User: Which surface of the bacterial toxin HicA does this nanobody cover?

Target sequence: MAQIEKLLAQIENNPKNVKFTDLVKICNHYFGEPRQQGTSHCVYKTPWTGDPRVNIQEKNGKAKVYQVKQVLEAIKKLKEIEEDVEDG

Starting nanobody: QVQLVESGGGMVQPGGSLRLSCAASGFKFSGYWMSWVRRAPGKGPEWVSTIGPGGSLKYYADSVKGRFTISRDNAKNTLYLQMNSLKPEDTALYYCARPDGGNIYSVEDLHWGQGTQVTVSS

Here is the predicted structure of the unmutated complex.
Amino acid sequence: MAQIEKLLAQIENNPKNVKFTDLVKICNHYFGEPRQQGTSHCVYKTPWTGDPRVNIQEKNGKAKVYQVKQVLEAIKKLKEIEEDVEDG
Amino acid sequence: QVQLVESGGGMVQPGGSLRLSCAASGFKFSGYWMSWVRRAPGKGPEWVSTIGPGGSLKYYADSVKGRFTISRDNAKNTLYLQMNSLKPEDTALYYCARPDGGNIYSVEDLHWGQGTQVTVSS
Repeated sequence: MAQIEKLLAQIENNPKNVKFTDLVKICNHYFGEPRQQGTSHCVYKTPWTGDPRVNIQEKNGKAKVYQVKQVLEAIKKLKEIEEDVEDG
Repeated sequence: QVQLVESGGGMVQPGGSLRLSCAASGFKFSGYWMSWVRRAPGKGPEWVSTIGPGGSLKYYADSVKGRFTISRDNAKNTLYLQMNSLKPEDTALYYCARPDGGNIYSVEDLHWGQGTQVTVSS
């Protein structure tokens, strides 16, 4: 638990330099089993329809920056579900 | 193939505590959101609590907030519900459930266990 939150804080502080494997750990923790069908591409389900989506791709051992930012947005949305209950 | 087996129910006095367990098998437990749902006598199913795959995100019905704590041990494929400050209104058959749809608060389209009875009476 504390280990994942430390990793998340590091990613939030420096989204430009994120190991792909670290982002996979984060996504597995928050979204569960990936629906990966490629060698360096992971796709995750979210509990909502539409955006943000959680797709991550490796580039030279690193995650693509825009996808890191999408993951951070998706995690923020997960944490806000409890506060935004009127949608169900 | 999916199996969920609840245990830990019983009879307690108001104000008492119980800890429910749910043993999961037949799927990758750590990859799924998990829920507790209860059914009081003569009533339909009521969502109680849901926990995210990694165990850090936890959601509760208003009727149980502050009294119940959901947790999971992914190494043991086990879901838990710690119930404190129990009230007669908490009397119900409690089910461990796996939401397979998009709504983590759903009481429909779930895999269910057999349930474990919790009875709170003076």

Expert: The modelled site joins target residues N28 to E33, loop residues K45 and P47, and a stretch running from helical L78 and K79 into an acidic loop, I81 to E86. The starting nanobody cannot be placed on the target reliably. All structures here are computed rather than measured, as is every verdict on whether a substitution helps binding, harms it or leaves it alone. Numbering is sequential along each chain and follows no antibody scheme.

User: What does G55V in the binder's CDR2 do?

Expert: It underperforms in silico, so the start remains the incumbent, the best design so far. Neither version has a dependable placement, so contacts cannot explain the difference.

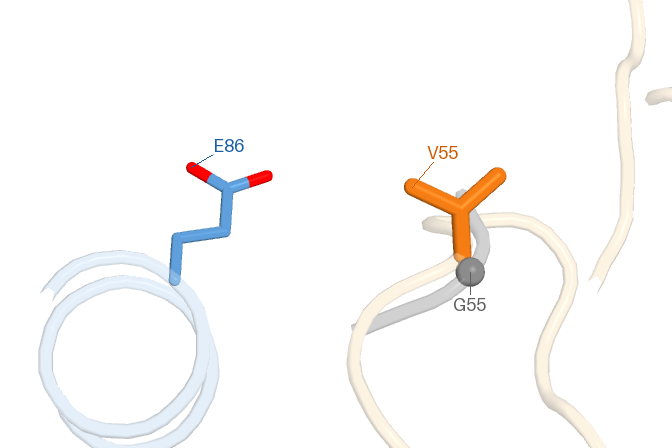
G55V near target E86, with the old binder laid onto the new pose, the old side chain gray, the new one orange and the target blue. Only one of the repeated predictions is pictured each time, with dashes for its possible hydrogen bonds; the description keeps to bonds found in a majority of the models.

User: And W33F, in CDR1?

Expert: The modelled interface improves, and W33F is carried forward. The nanobody now takes a definite position, with its F33 against target F31. The smaller ring may fit where tryptophan is too bulky.

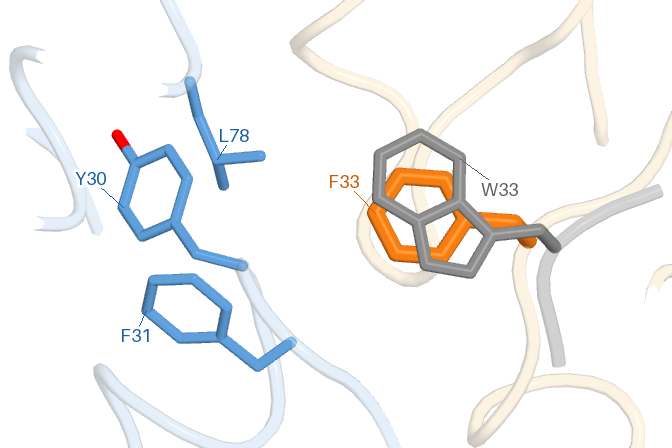
W33F with target Y30, F31 and L78.

User: What about F33S at the same position?

Expert: The predicted effect is strongly negative, so F33 stays. With the ring that meets target F31 gone, the placement becomes uncertain again. Serine is presumably too small and polar for this hydrophobic patch.

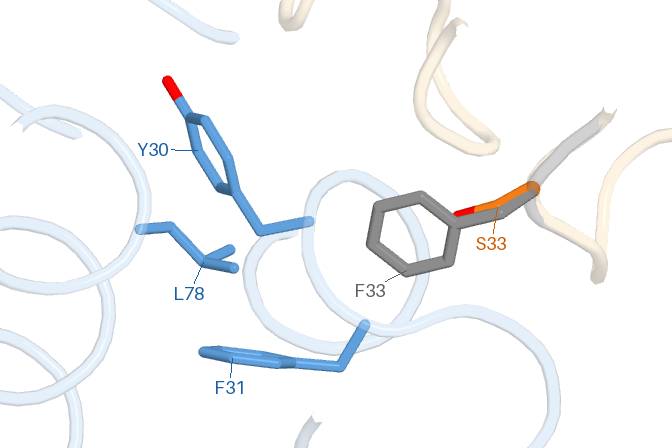
F33S laid onto the earlier pose, with target Y30, F31 and L78.

User: How does P53Y in CDR2 fare with Y105V in CDR3?

Expert: The pair underperforms badly in silico and is dropped. In the incumbent, P53 rests against target Y30 and G32, and binder Y105 against target I81 and V85. The variant has no reliable placement, and either substitution could be responsible.

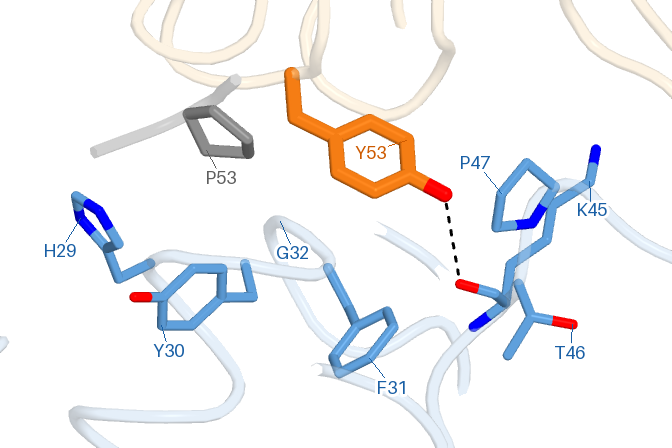
P53Y with target H29 to G32 and K45 to P47.

User: What happens with G54P in CDR2?

Expert: It is predicted to be highly deleterious. Binder G54 forms a backbone-to-backbone hydrogen bond with target H29, whereas the variant finds no settled position. Proline restricts the backbone and lacks an amide hydrogen, and either trait could prevent that bond.

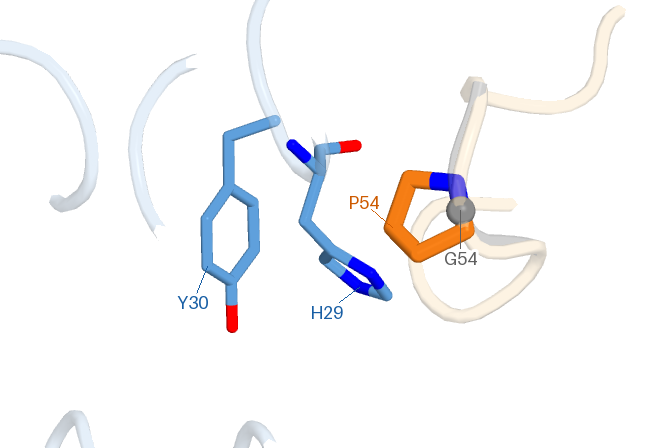
G54P laid onto the earlier pose, with target H29 and Y30.

User: Suppose P53H is combined with I104A in CDR3?

Expert: The modelled interface deteriorates sharply, leaving no trustworthy pose. The incumbent's P53 meets target Y30 and G32, while its I104 leans on target P47. Crowding by histidine or lost hydrophobic contact with alanine could each contribute.

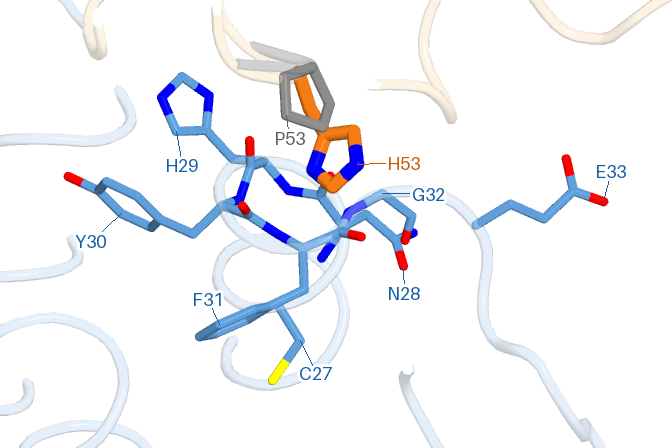
P53H laid onto the earlier pose, with target C27 to E33.

User: And G54T with Y105P?

Expert: This step has a large negative predicted effect. It alters both the glycine bonded to target H29 and the tyrosine covering target I81 and V85, and the nanobody's position becomes unclear. Both substitutions limit backbone freedom, but their effects cannot be separated.

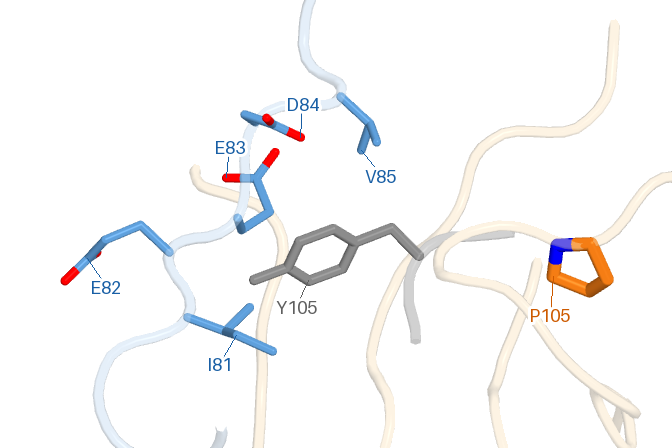
Y105P laid onto the earlier pose, with target I81 to V85.

User: What does P53Q do alone?

Expert: It heavily underperforms in silico. Replacing the proline beside target Y30 and G32 is enough to lose a credible pose. This suggests that the compact ring supplies a fit or loop shape that flexible, polar glutamine cannot.

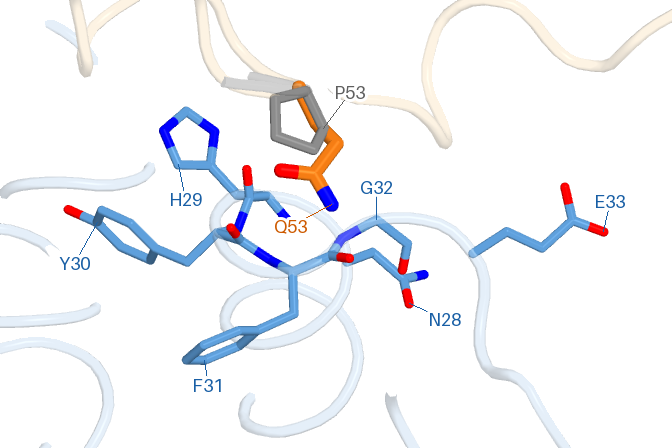
P53Q laid onto the earlier pose, with target N28 to E33.

User: How about L57I in CDR2?

Expert: It is predicted to be roughly neutral, and the incumbent keeps L57. Leucine contacts target Y30, L78 and K79, while isoleucine retains Y30 and K79. Similar size and hydrophobicity probably make the exchange tolerable.

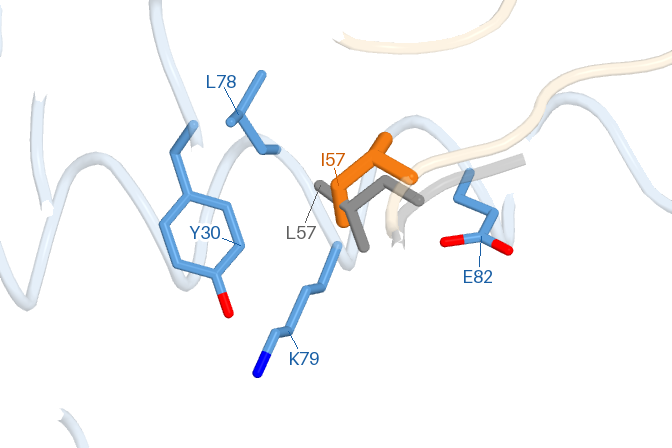
L57I with target Y30, L78, K79 and E82.

User: What comes of G52N in CDR2 together with Y105R?

Expert: The modelled interface improves greatly, and both join F33 in the new incumbent. Binder G52 has no lasting contact, but N52 hydrogen-bonds to the backbone of target H29. Binder R105 gives up the tyrosine's contacts with target I81 and V85 and only grazes E82. The new bond is a plausible cause, though arginine's charge may also suit the acidic loop, and neither substitution is tested alone.

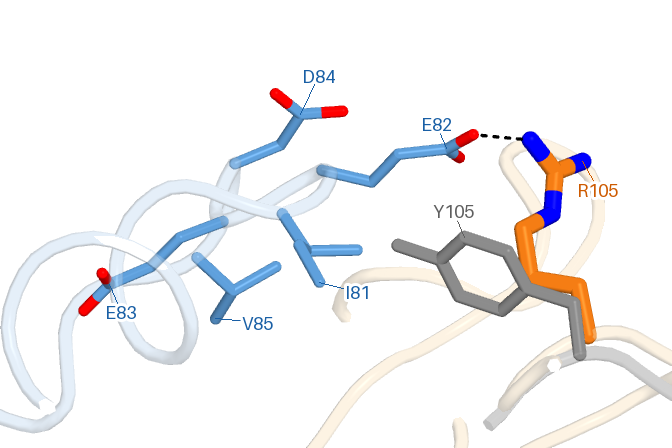
Y105R with target I81 to V85.

User: And S56F in CDR2?

Expert: The predicted effect is strongly negative, so S56 stays. Serine hydrogen-bonds to target H29. Phenylalanine instead lies against target M1, H29 and Y30, and binder L57 loses target K79. The added bulk apparently costs a useful polar bond and shifts the loop.

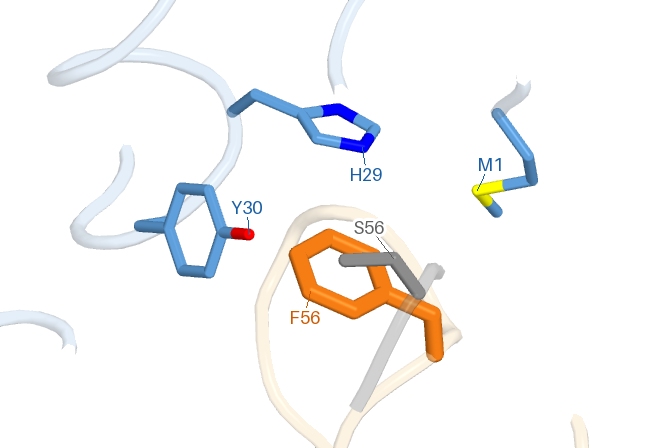
S56F with target M1, H29 and Y30.

User: What about P99N and R105Y, both in CDR3?

Expert: Together they outperform the incumbent in silico and are carried forward. Where arginine only brushes target E82, the restored tyrosine lies along E82, E83, V85 and E86. Binder framework residue D62 gains a backbone hydrogen bond to target E83, although this brings like charges close. Binder position 99 has no persistent contact before or after. It might influence loop shape, so the credit cannot be assigned.

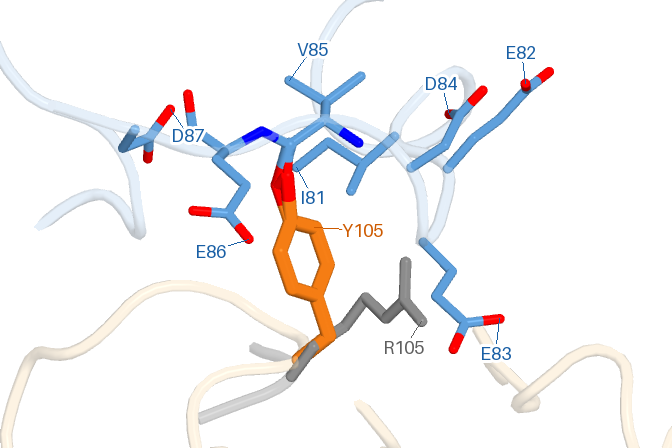
R105Y with target I81 to D87.

User: How does G55D fare?

Expert: It is predicted to be deleterious and is not kept. Binder G55 makes glancing contact with target H29, while aspartate holds no steady contact. Since valine also underperforms here, the loop may need glycine's flexibility.

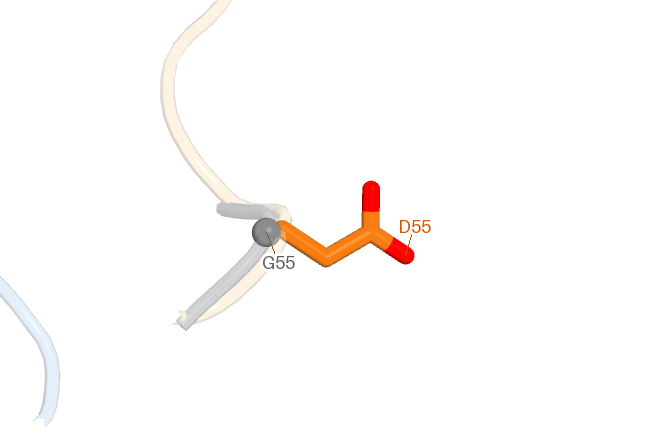
G55D, with no target residue close enough to be drawn.

User: And G54Y next door?

Expert: The modelled interface deteriorates severely. Tyrosine touches target H29 but loses glycine's backbone bond to it. Also lost are binder G31's bond to target E33, binder N52's bond to target H29 and binder P53's contact with target Y30. A large side chain here seems to dislodge its neighbors.

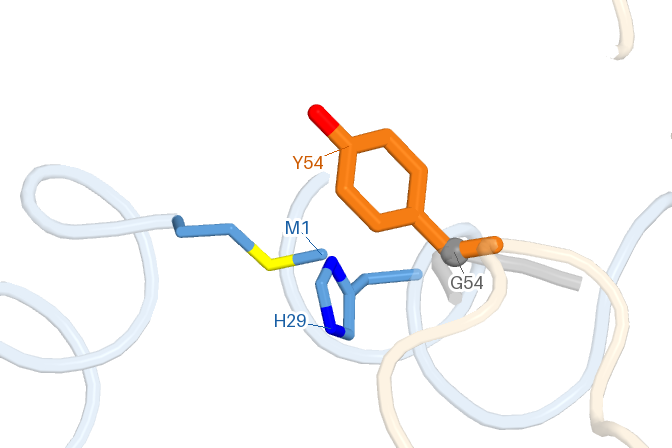
G54Y with target M1 and H29.

User: What does G54P do in the present incumbent?

Expert: It again underperforms by a wide margin in silico. The backbone bond to target H29 gives way to an unresolved pose, so the substitutions adopted since do not make proline acceptable.

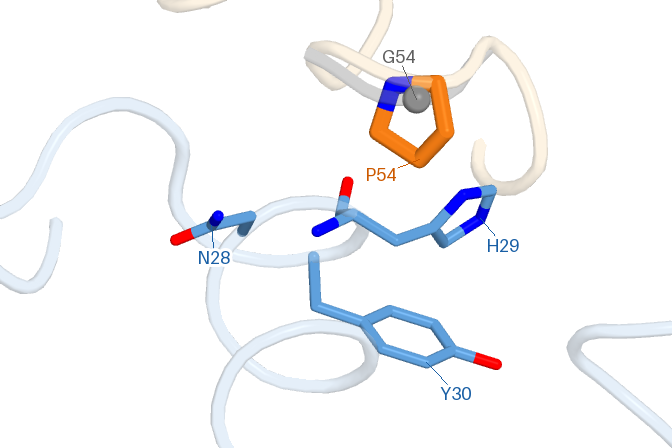
G54P laid onto the earlier pose, with target N28, H29 and Y30.

User: What if G31N in CDR1 accompanies N52L?

Expert: The pair is predicted to be very deleterious. In the incumbent, G31 bonds backbone to backbone with target E33, and binder N52 bonds to the backbone of target H29. The variant cannot be placed with confidence. Leucine's side chain cannot hydrogen-bond, and replacing glycine may distort CDR1, so either could matter.

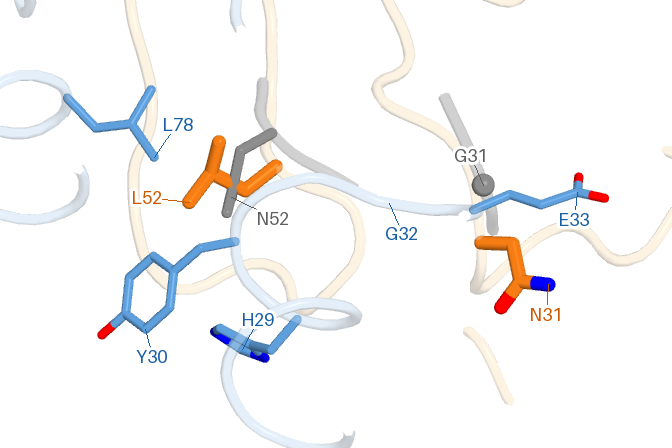
G31N and N52L with target H29, Y30, G32, E33 and L78.

User: And P53H with S56N?

Expert: The predicted effect is large and negative. Binder P53 nestles against target Y30, F31 and G32, and binder S56 bonds to target H29, but the variant has no convincing pose. This matches the other replacements of P53, although S56N may contribute.

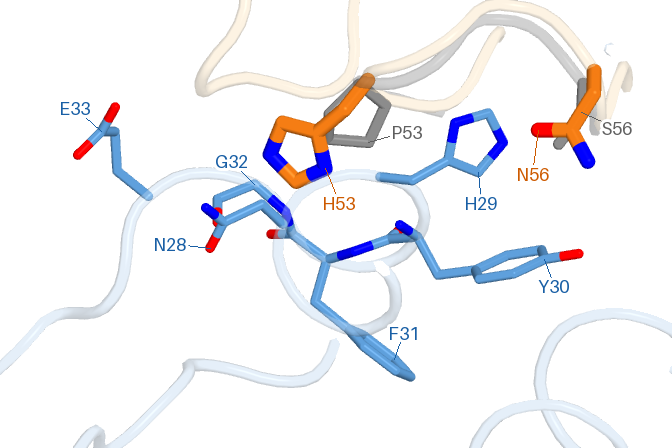
P53H and S56N laid onto the earlier pose, with target N28 to E33.

User: How does Y59F in CDR2 do with Y105I?

Expert: This step underperforms in silico. Binder Y59 hydrogen-bonds to the backbone of target L78 and contacts I81. Phenylalanine, lacking the hydroxyl, loses the bond and sits against target I81, E82 and V85. Binder I105 merely skims target V85, replacing tyrosine's broad contact. The binder's L57 and K58 pick up target E82, while its W47 and D62 lose target E83. The rearrangement appears a poor trade, with neither substitution isolated.

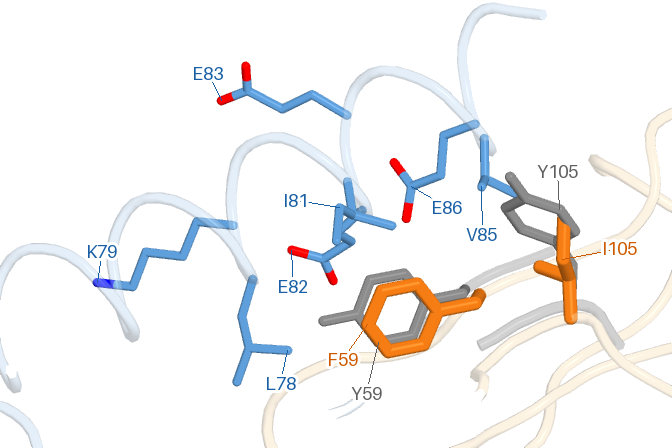
Y59F and Y105I with target L78, K79, I81, E82, E83, V85 and E86.

User: What about G54D with G102L in CDR3?

Expert: The modelled interface deteriorates drastically, and no clear pose remains. The incumbent's G54 bonds to target H29, while its G102 just reaches target P47. The other results at binder position 54 make G54D a suspect, but leucine could also crowd the site.

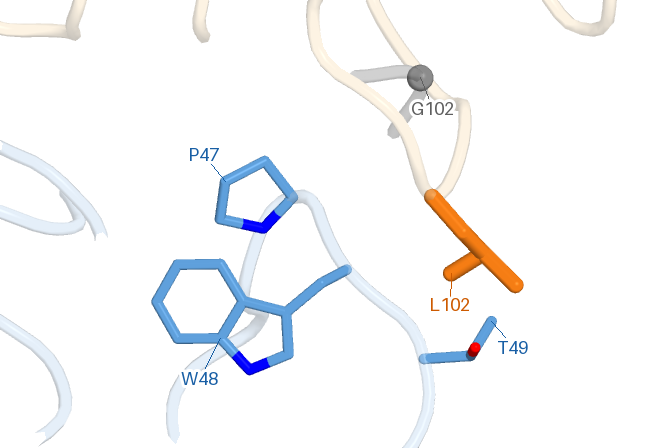
G102L with target P47, W48 and T49.

User: Which design comes out best overall?

Expert: The incumbent carrying W33F, G52N and P99N, with Y105 as at the start. It far outperforms the starting nanobody in silico, and its interface is predicted with confidence.

Final sequence: QVQLVESGGGMVQPGGSLRLSCAASGFKFSGYFMSWVRRAPGKGPEWVSTINPGGSLKYYADSVKGRFTISRDNAKNTLYLQMNSLKPEDTALYYCARNDGGNIYSVEDLHWGQGTQVTVSS

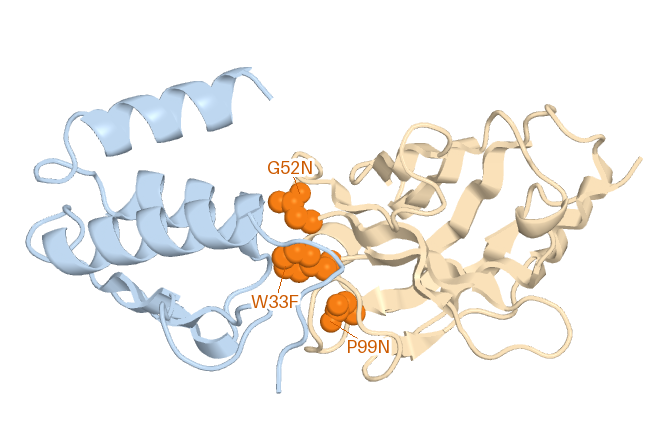
The whole final complex, with the target pale blue, the binder pale orange and side chains that differ from the start as orange spheres.

User: So what does HicA want from a binder?

Expert: The predictions favor a compact CDR2 fitted against target H29 to G32. On the binder, that means proline at 53, glycines at 54 and 55, and small hydrogen-bonding side chains, N52 and S56, directed at target H29. In CDR1, they favor phenylalanine at 33 over tryptophan or serine, facing target F31 and L78. Target E33 is held by the backbone of binder G31 and a salt bridge from binder K28.

Along target L78 to E86, the favored binder has leucine or isoleucine at 57 and tyrosines at 59 and 105. Its hydrophobic I104 spans target P47 and I81, and its framework W47 and D62 meet target E83. Support is less direct for binder positions 31, 52, 59, 104 and 105, which change only in pairs, and 28, 47 and 62 are never varied.

Above all, the predictions argue against replacing binder P53 or G54, removing the ring at 33, or trading the hydrogen bond at 56 for bulk.